The starting design is a 66-residue minibinder of three helices, set against a coenzyme Q-binding protein COQ10 START domain-containing protein from Sordariomycetes.

Target: MSTARALRPTRKLLPSTYHQTSILHPRRSFLTLPDASKPQVLTAARRLPYHHERLYDLIADVDSYVRFLPYCKVSRVTQWTSQPDTNGRRWPTQADLTAGWGGFEETYTSRLFCVPHLGVVEAISGDARTEIPASELQKQGLSDPGPGSSSSSSSSSSSSSSGRDRGVFKSLVTRWTVSPAEDATRSDRFQHDWSDVRLSIKFQFDNPLYMALSSAVGDKVAPVMVEAFVKQAEQILRDARKDAVNVR

Starting binder: GDEEMREFIRETWLESKEILREVARRAREAGDEELERAARELLRDLNAVEPEGAGPLFGAFLRLMV

Co-folded model of the target and the binder:
């Protein structure tokens, strides 16, 4: 895939593009095109033997994303809440993130909504608005001024590049949710702090061809990101995992 | 690592071309000349590059993962 490699001659698939054509059934691809006006949602989830507040702190540490998300080349929090929350904590509200692989790199600014008592970390690009209730945002010192806001960085990213800066996305919302696992355990067998980590990626393209093409990758995006987080959590929280194992 | 990523990109690139061929074919059968032209233009662009050079499509998918 690098410019130093030509992959065509050595692939076992070259004598038959038959393999590629037999994978695709046009009916399913075409059926998604008429519904391009609807957003798609990709989801993944894992249950982990760690306390939900510890997992939440890892997800809210957006500066760390470069260390565990496989295509994140740069992650940097650029704005924080102006006042601490009721627990004396400040939370990220804006970050610059660079996606890249091979020779391709693109940097974008995400607005972030961290609502710890709901276990939510949400990143928003494009025309989307948060679905977090305004009362919950107020508890965290947050607001969502909406698409018409004249704030310099968010209005600049959302309005100035409608066909270029959002690329092909009309909207993109990435939401992590961390919660205690209520359905899994009684403390009498495993006295662990178990938590569910969920990822939801909701997106909509302006271009229906791109909506159809998203089926080529859609099954794998959210699971890859959640598995990357699981590996990071295991690396960072091993003492919490050891405590969970010892309590059984 | 890099081997798994190269394989993922190549498979995505090949599947995308097949999807565009079918979109173009069905658009032609339906008389939708604008859709057929758009699909054939994007297909031509994908055919002109190595898989990792697939421009806006690849960038959109990477952005989903960050």
């Amino acid at each position: 895939m690098s410019t130093a490699r030509a992959l065509r001659p050595t692939r076992k698939l070259l004598p038959s593009t038959y393999h590629q054509t037999s994978i695709l059934h046009p009916r399913r691809s075409f059926l998604t095109l008429p519904d391009a006006s609807k957003p798609q949602v990709l989801t993944a989830a894992r249950r982990l033997p760690y306390h939900h507040e510890r997992l939440y702190d890892l997800i809210a540490d957006v500066d760390s994303y470069v260390r565990f998300l496989p295509y994140c080349k740069v992650s940097r929090v650029t704005q924080w809440t102006s006042q601490p929350d009721t627990n004396g904590r400040r939370w990220p509200t804006q970050a610059d993130l660079t996606a890249g692989w091979g020779g391709f790199e693109e940097t974008y600014t995400s607005r972030l909504f961290c609502v710890p008592h709901l276990g939510v970390v949400e990143a928003i690009s494009g025309d989307a608005r948060t679905e977090i209730p305004a009362s919950e945002l107020q508890k965290q010192g947050l607001s969502d001024p909406g698409p018409g806001s004249s704030s310099s960085s968010s209005s600049s990213s959302s309005s100035s590049s409608s066909g270029r800066d959002r690329g092909v996305f009309k909207s993109l919302v990435t939401r992590w949710t961390v919660s205690p696992a209520e359905d899994a355990t009684r403390s009498d067998r495993f006295q662990h702090d178990w938590s569910d980590v969920r990822l939801s990626i909701k997106f909509q393209f302006d271009n229906p061809l791109y909506m159809a093409l998203s089926s080529a990758v859609g099954d794998k995006v959210a699971p890859v990101m959640v598995e990357a987080f699981v590996k990071q959590a295991e690396q960072i929280l091993r003492d919490a995992r050891k405590d969970a194992v010892n309590v059984r | 690592g890099d081997e798994e990523m190269r394989e993922f990109i190549r498979e995505t690139w090949l599947e995308s071309k097949e999807i565009l061929r079918e979109v173009a074919r069905r658009a032609r059968e339906a008389g939708d000349e604008e859709l057929e032209r758009a699909a054939r233009e994007l297909l031509r662009d994908l055919n002109a590059v190595e898989p990792e050079g697939a421009g806006p499509l690849f960038g959109a998918f990477l952005r989903l993962m960050v």

The binder's first helix lies along the target's helical stretch from Leu213 to Lys220 and also reaches Tyr71 and Trp101. Its second helix touches target Leu209, and its third sits among largely hydrophobic target residues, including Phe169, Phe203 and Val221. Every structure here is a computed estimate, as is every rise, fall or lack of change in affinity; nothing is measured. Mutations are always in the binder, and each mutant is built from and compared with the template, the best design so far.

With F8Y and L62M, predicted affinity is lower. In the template, Phe8 rests against target Val217 and Lys220, and Leu62 sits among target Tyr71, Gly100, Trp101 and Phe104. The mutant cannot be placed reliably, so the effects of the added hydroxyl and the more flexible methionine remain unresolved.

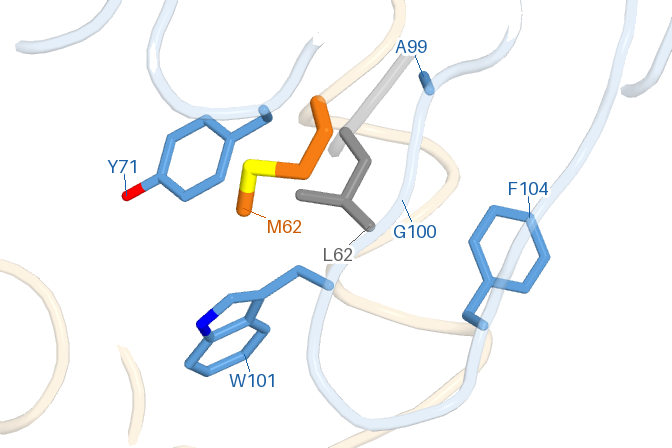
L62M, with the old side chain in gray, the new in orange, and target residues including Tyr71, Trp101 and Phe104 in blue. In every panel, a dashed line is a polar contact in that particular model; a bond that most other predictions lack is treated as absent in the text.

E15R with L42F gives a much higher predicted affinity. Glu15 simply leans on target Ala216, whereas the arginine also hydrogen bonds to the backbone of target Ser215 and Ala216 and forms a salt bridge with Asp219. Leu42 hardly reaches the target, while the larger phenylalanine settles against its Leu209 and Leu213. The binder shifts, bringing its Phe8 against target Tyr71. Charge pairing and fuller hydrophobic packing may both contribute, and both mutations enter the template.

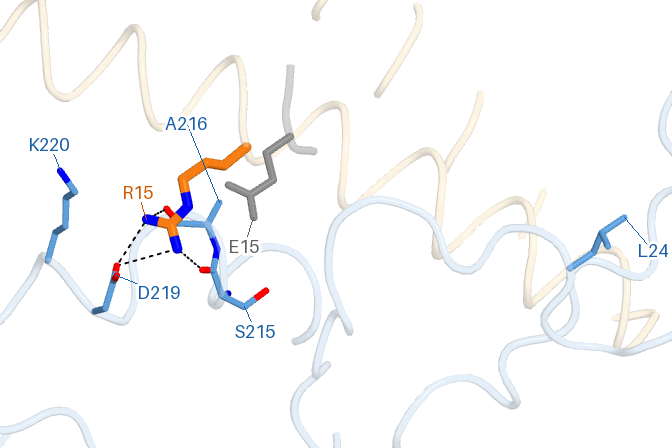
E15R beside target Ser215, Ala216, Asp219 and Lys220.

For E18S with L64I, predicted affinity is much lower. Binder position 18 only grazes target Leu31 with either side chain. At position 64, isoleucine keeps target Phe169 and Phe203 but exchanges Val221 for Ile201. Its branching near the backbone may fit this pocket poorly, though both mutations also bring in residues less inclined to form a helix.

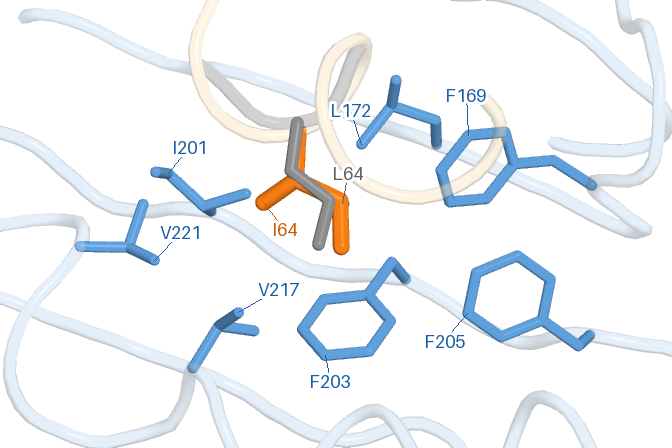
L64I among target Phe169, Ile201, Phe203 and Val221.

The mutant carrying R26E and M65A has lower predicted affinity. Arg26 hydrogen bonds to the backbone of target Leu31 and touches Leu33; glutamate engages target Thr32 instead. Met65 spans target Tyr71, Val221, Val224 and Met225, of which alanine reaches only Met225. Unfilled hydrophobic space is a plausible cost, but the salt bridge from binder Arg15 also disappears, and neither mutation can be singled out.

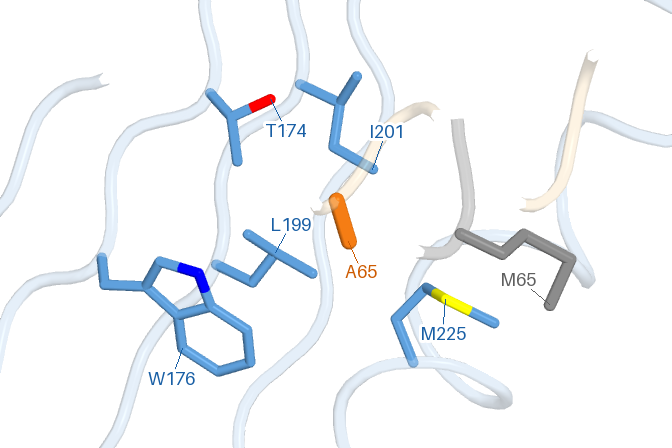
M65A near target Trp176, Ile201 and Met225, with the old binder laid onto the new pose.

R28Q leaves predicted affinity essentially unchanged. Neither side chain makes a lasting contact with the target, which probably explains why the charge is dispensable. The template keeps its arginine.

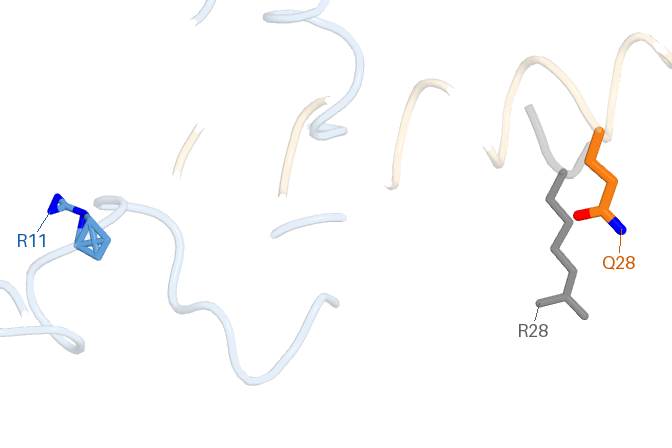
R28Q with target Arg11.

Predicted affinity is much lower with F8L. The phenylalanine ring lies against target Tyr71, Val217 and Lys220, while leucine retains only Lys220. As a lone mutation, it suggests that hydrophobicity is not enough here: the site seems to need the reach and flat face of the ring.

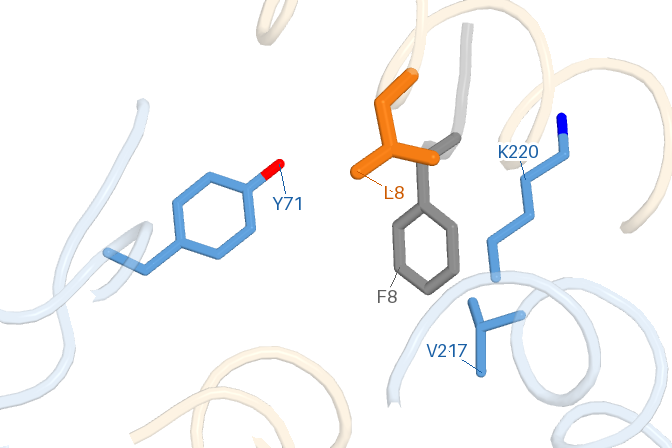
F8L beside target Tyr71, Val217 and Lys220.

Together, P56E and F61L make little difference to predicted affinity. Binder position 56 touches target Phe104 either way. Leu61 keeps target Leu213 and Ser214 but gives up the phenylalanine's contacts with Phe205, Tyr210 and Val217. Elsewhere, binder Arg15 loses its salt bridge and Val66 gains target Tyr71 and Leu97. A neutral pair can hide opposing effects, and this mutant is not carried forward.

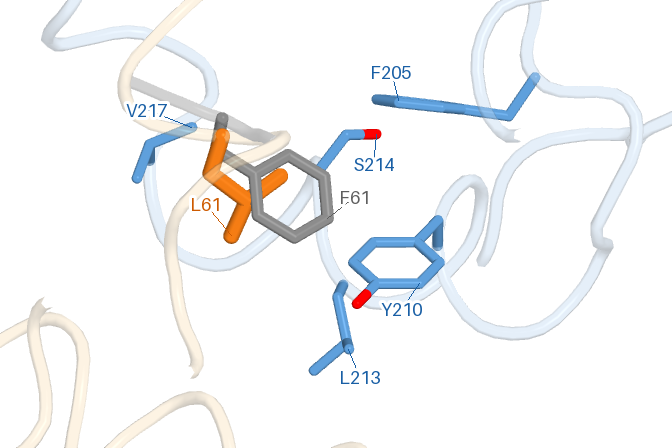
F61L among target Phe205, Tyr210, Leu213, Ser214 and Val217.

L20V makes predicted affinity much lower. Leu20 meets target Leu209 and Leu213 in the template, and the mutant has no dependable modelled position. Valine is shorter and less suited to helices, so it may fail to reach this patch or may unsettle the first helix.

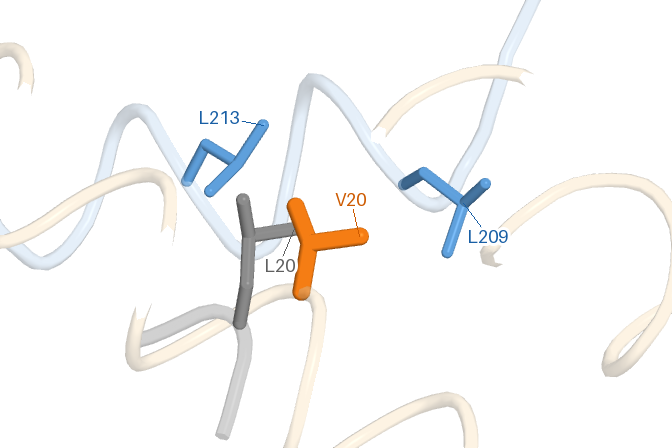
L20V next to target Leu209 and Leu213.

With I19M, predicted affinity is much lower. Ile19 fits against target Ala212, Leu213, Ser215 and Ala216. A compact, branched side chain may suit these mostly small residues better than a long, flexible one, but the mutant's placement is too uncertain to show what changes.

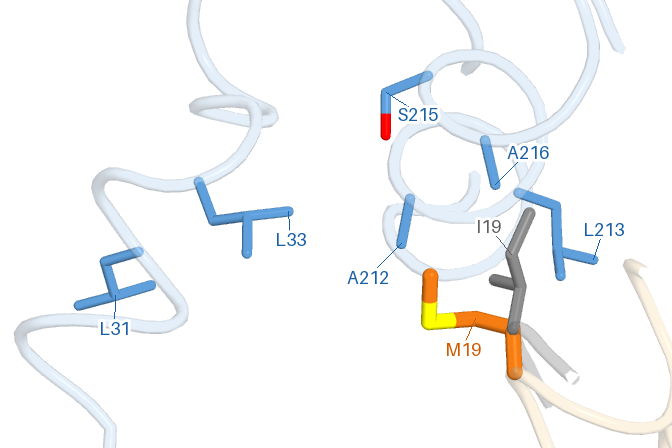
I19M near target Ala212, Leu213, Ser215 and Ala216.

Combining R26D and R63V yields a much lower predicted affinity. Asp26 loses the hydrogen bond to target Leu31 and only brushes that region. Arg63 lies against target Tyr108, Phe169 and Leu172 and hydrogen bonds to Tyr108 and Ser125; in a shifted pose, valine meets target Tyr71, Cys72 and Ala99 instead. Arginine offers both a long aliphatic stem and a polar tip, and losing that combination at either position could explain the result.

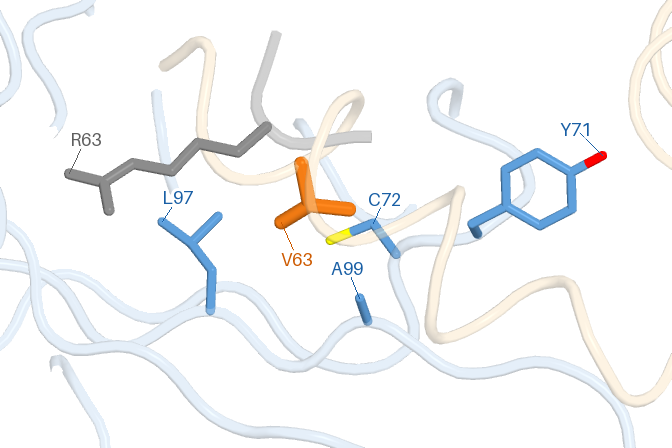
R63V with target Tyr71, Cys72, Leu97 and Ala99, the old binder laid onto the new pose.

The L64R mutant is much lower in predicted affinity. Leu64 nestles among target Phe169, Phe203 and Val221, whereas arginine finds no stable partner and the binder moves. The likely reason is the cost of burying a charge in a nonpolar pocket.

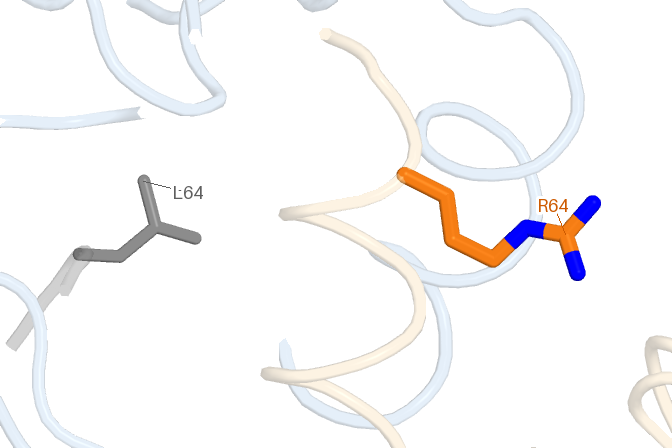
L64R, with the old binder laid onto the new pose and no target residue close enough to draw.

For A38W, predicted affinity is much lower. Ala38 only skims target Leu209, which might look like room to grow, yet the tryptophan mutant yields no trustworthy pose. The bulky ring may crowd the target or the binder's own helices.

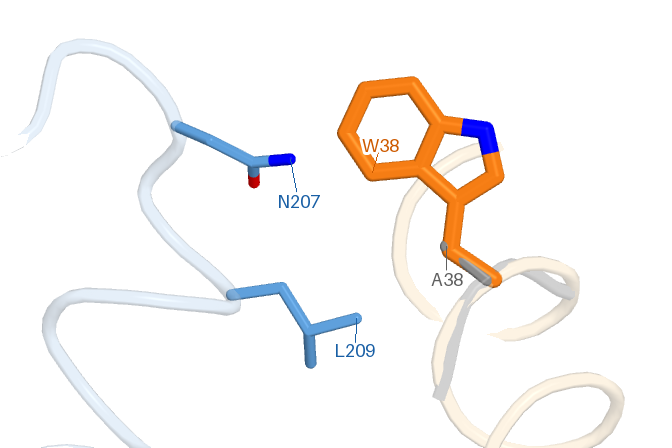
A38W near target Asn207 and Leu209, with the mutant laid onto the template's pose.

I19R brings a much lower predicted affinity. Arginine hydrogen bonds to the backbone of target Ala212 and still touches Leu213 and Ala216, but isoleucine's packing against Ala212 and Ser215 is gone. The pose shifts, and binder Phe8 leaves target Val217. Read alongside I19M, this suggests that long side chains fit poorly here, even when they add a hydrogen bond.

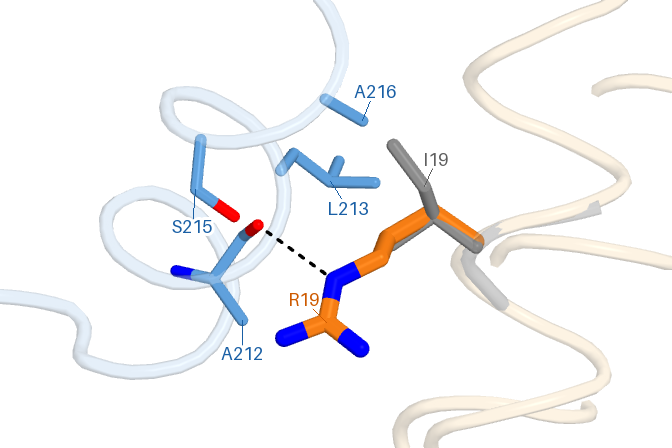
I19R with target Ala212, Leu213, Ser215 and Ala216, the old binder laid onto the new pose.

Predicted affinity stays about level with R6K. Arg6 leans on target Trp101, while lysine makes no persistent contact, so that interaction appears to contribute little. The template is unchanged.

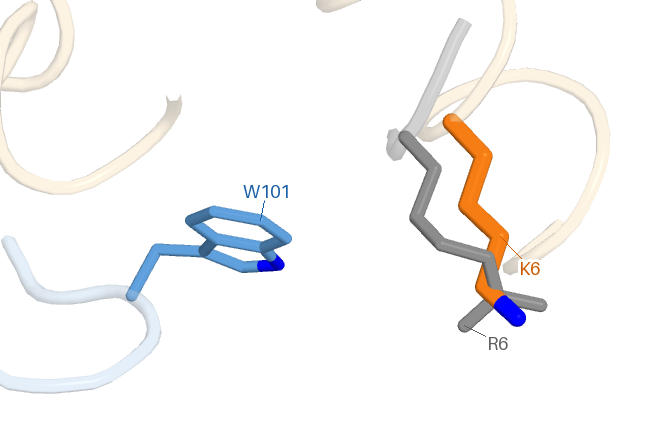
R6K beside target Trp101.

With A60P, predicted affinity is higher. In the template, Ala60 touches only target Tyr210; the proline ring reaches Val168 and Phe205 as well. Binder Met5 also gains a backbone hydrogen bond to target Tyr71, and binder Phe42 gains target Tyr210. Proline often disrupts helices, but here, early in the third helix, the added packing seems to outweigh any strain. A60P joins the template.

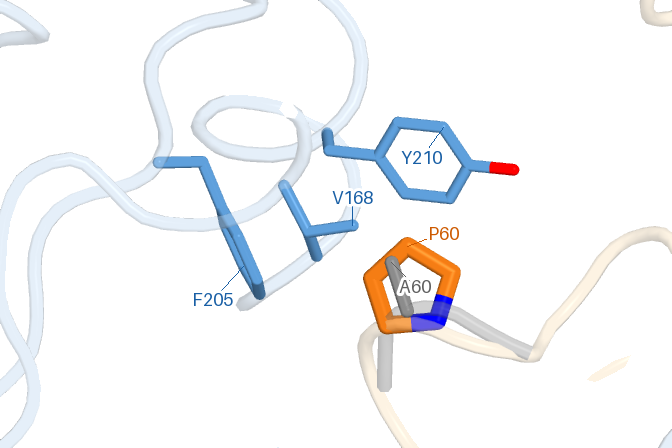
A60P among target Val168, Phe205 and Tyr210.

L20E paired with R28K gives lower predicted affinity. Glu20 keeps target Leu209 but loses Leu213, and binder Phe8 and Thr12 both leave target Val217. Binder position 28 still has no regular partner. Since R28Q is neutral, a carboxylate on the hydrophobic patch is the likelier cause, although the pair does not isolate it.

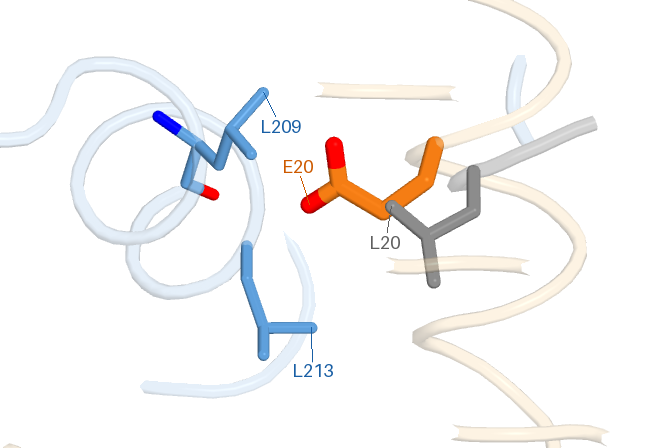
L20E next to target Leu209 and Leu213.

F61L, now on its own, makes predicted affinity higher. Leucine keeps target Tyr210, Leu213 and Ser214 while releasing Phe205 and Val217, so the local contacts do not explain the gain. The smaller side chain may let the binder settle differently: its Ile19 gains target Leu33 and Ala212, and its Pro51 forms a backbone hydrogen bond with target Trp101. The earlier, neutral mutant with F61L carries P56E and lacks Pro60, and either difference could matter. F61L is kept.

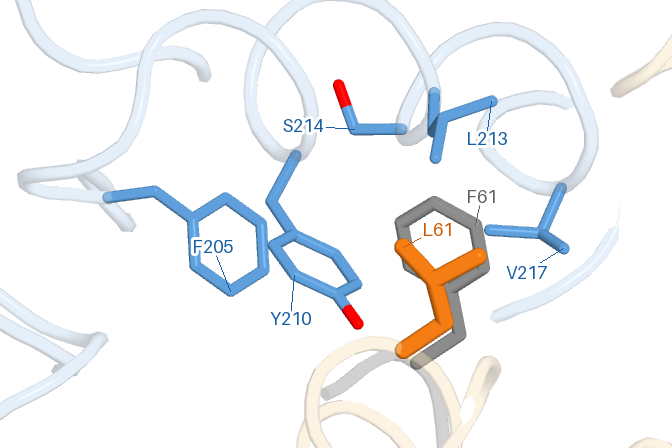
F61L with target Phe205, Tyr210, Leu213, Ser214 and Val217.

The best design overall carries E15R, L42F, A60P and F61L. Its predicted affinity is much higher than the starting design's, and its interface is modelled with confidence.

Final binder: GDEEMREFIRETWLRSKEILREVARRAREAGDEELERAAREFLRDLNAVEPEGAGPLFGPLLRLMV

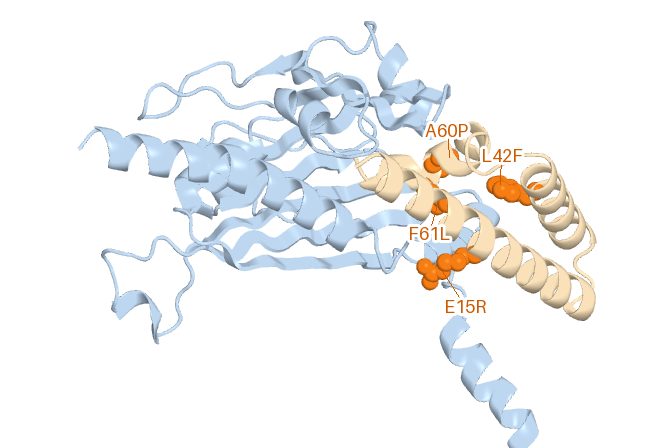
The whole final complex, with the target in pale blue, the binder in pale orange and the side chains that differ from the start as orange spheres.

The predictions favor a largely hydrophobic grip on the target's helical stretch from Leu209 to Val217. On the binder's first helix, that means phenylalanine at 8, compact isoleucine at 19 and leucine at 20. Arginine at 15, facing target Asp219, and phenylalanine at 42, against target Leu209 and Leu213, are favored as a pair. On the third helix, they favor proline at 60 with leucine at 61, and leucine at 64 in the pocket lined by target Phe169 and Phe203. Binder Arg63 and Met65 also look worth keeping for their reach, though that evidence comes from double mutants, while positions 6 and 28 tolerate the mild changes tried.

The predictions argue against charge at binder positions 64 and probably 20, smaller side chains at 8 and 20, long flexible ones at 19, and great bulk at 38. At the hydrophobic sites of this target, shape appears to matter as much as nonpolar character.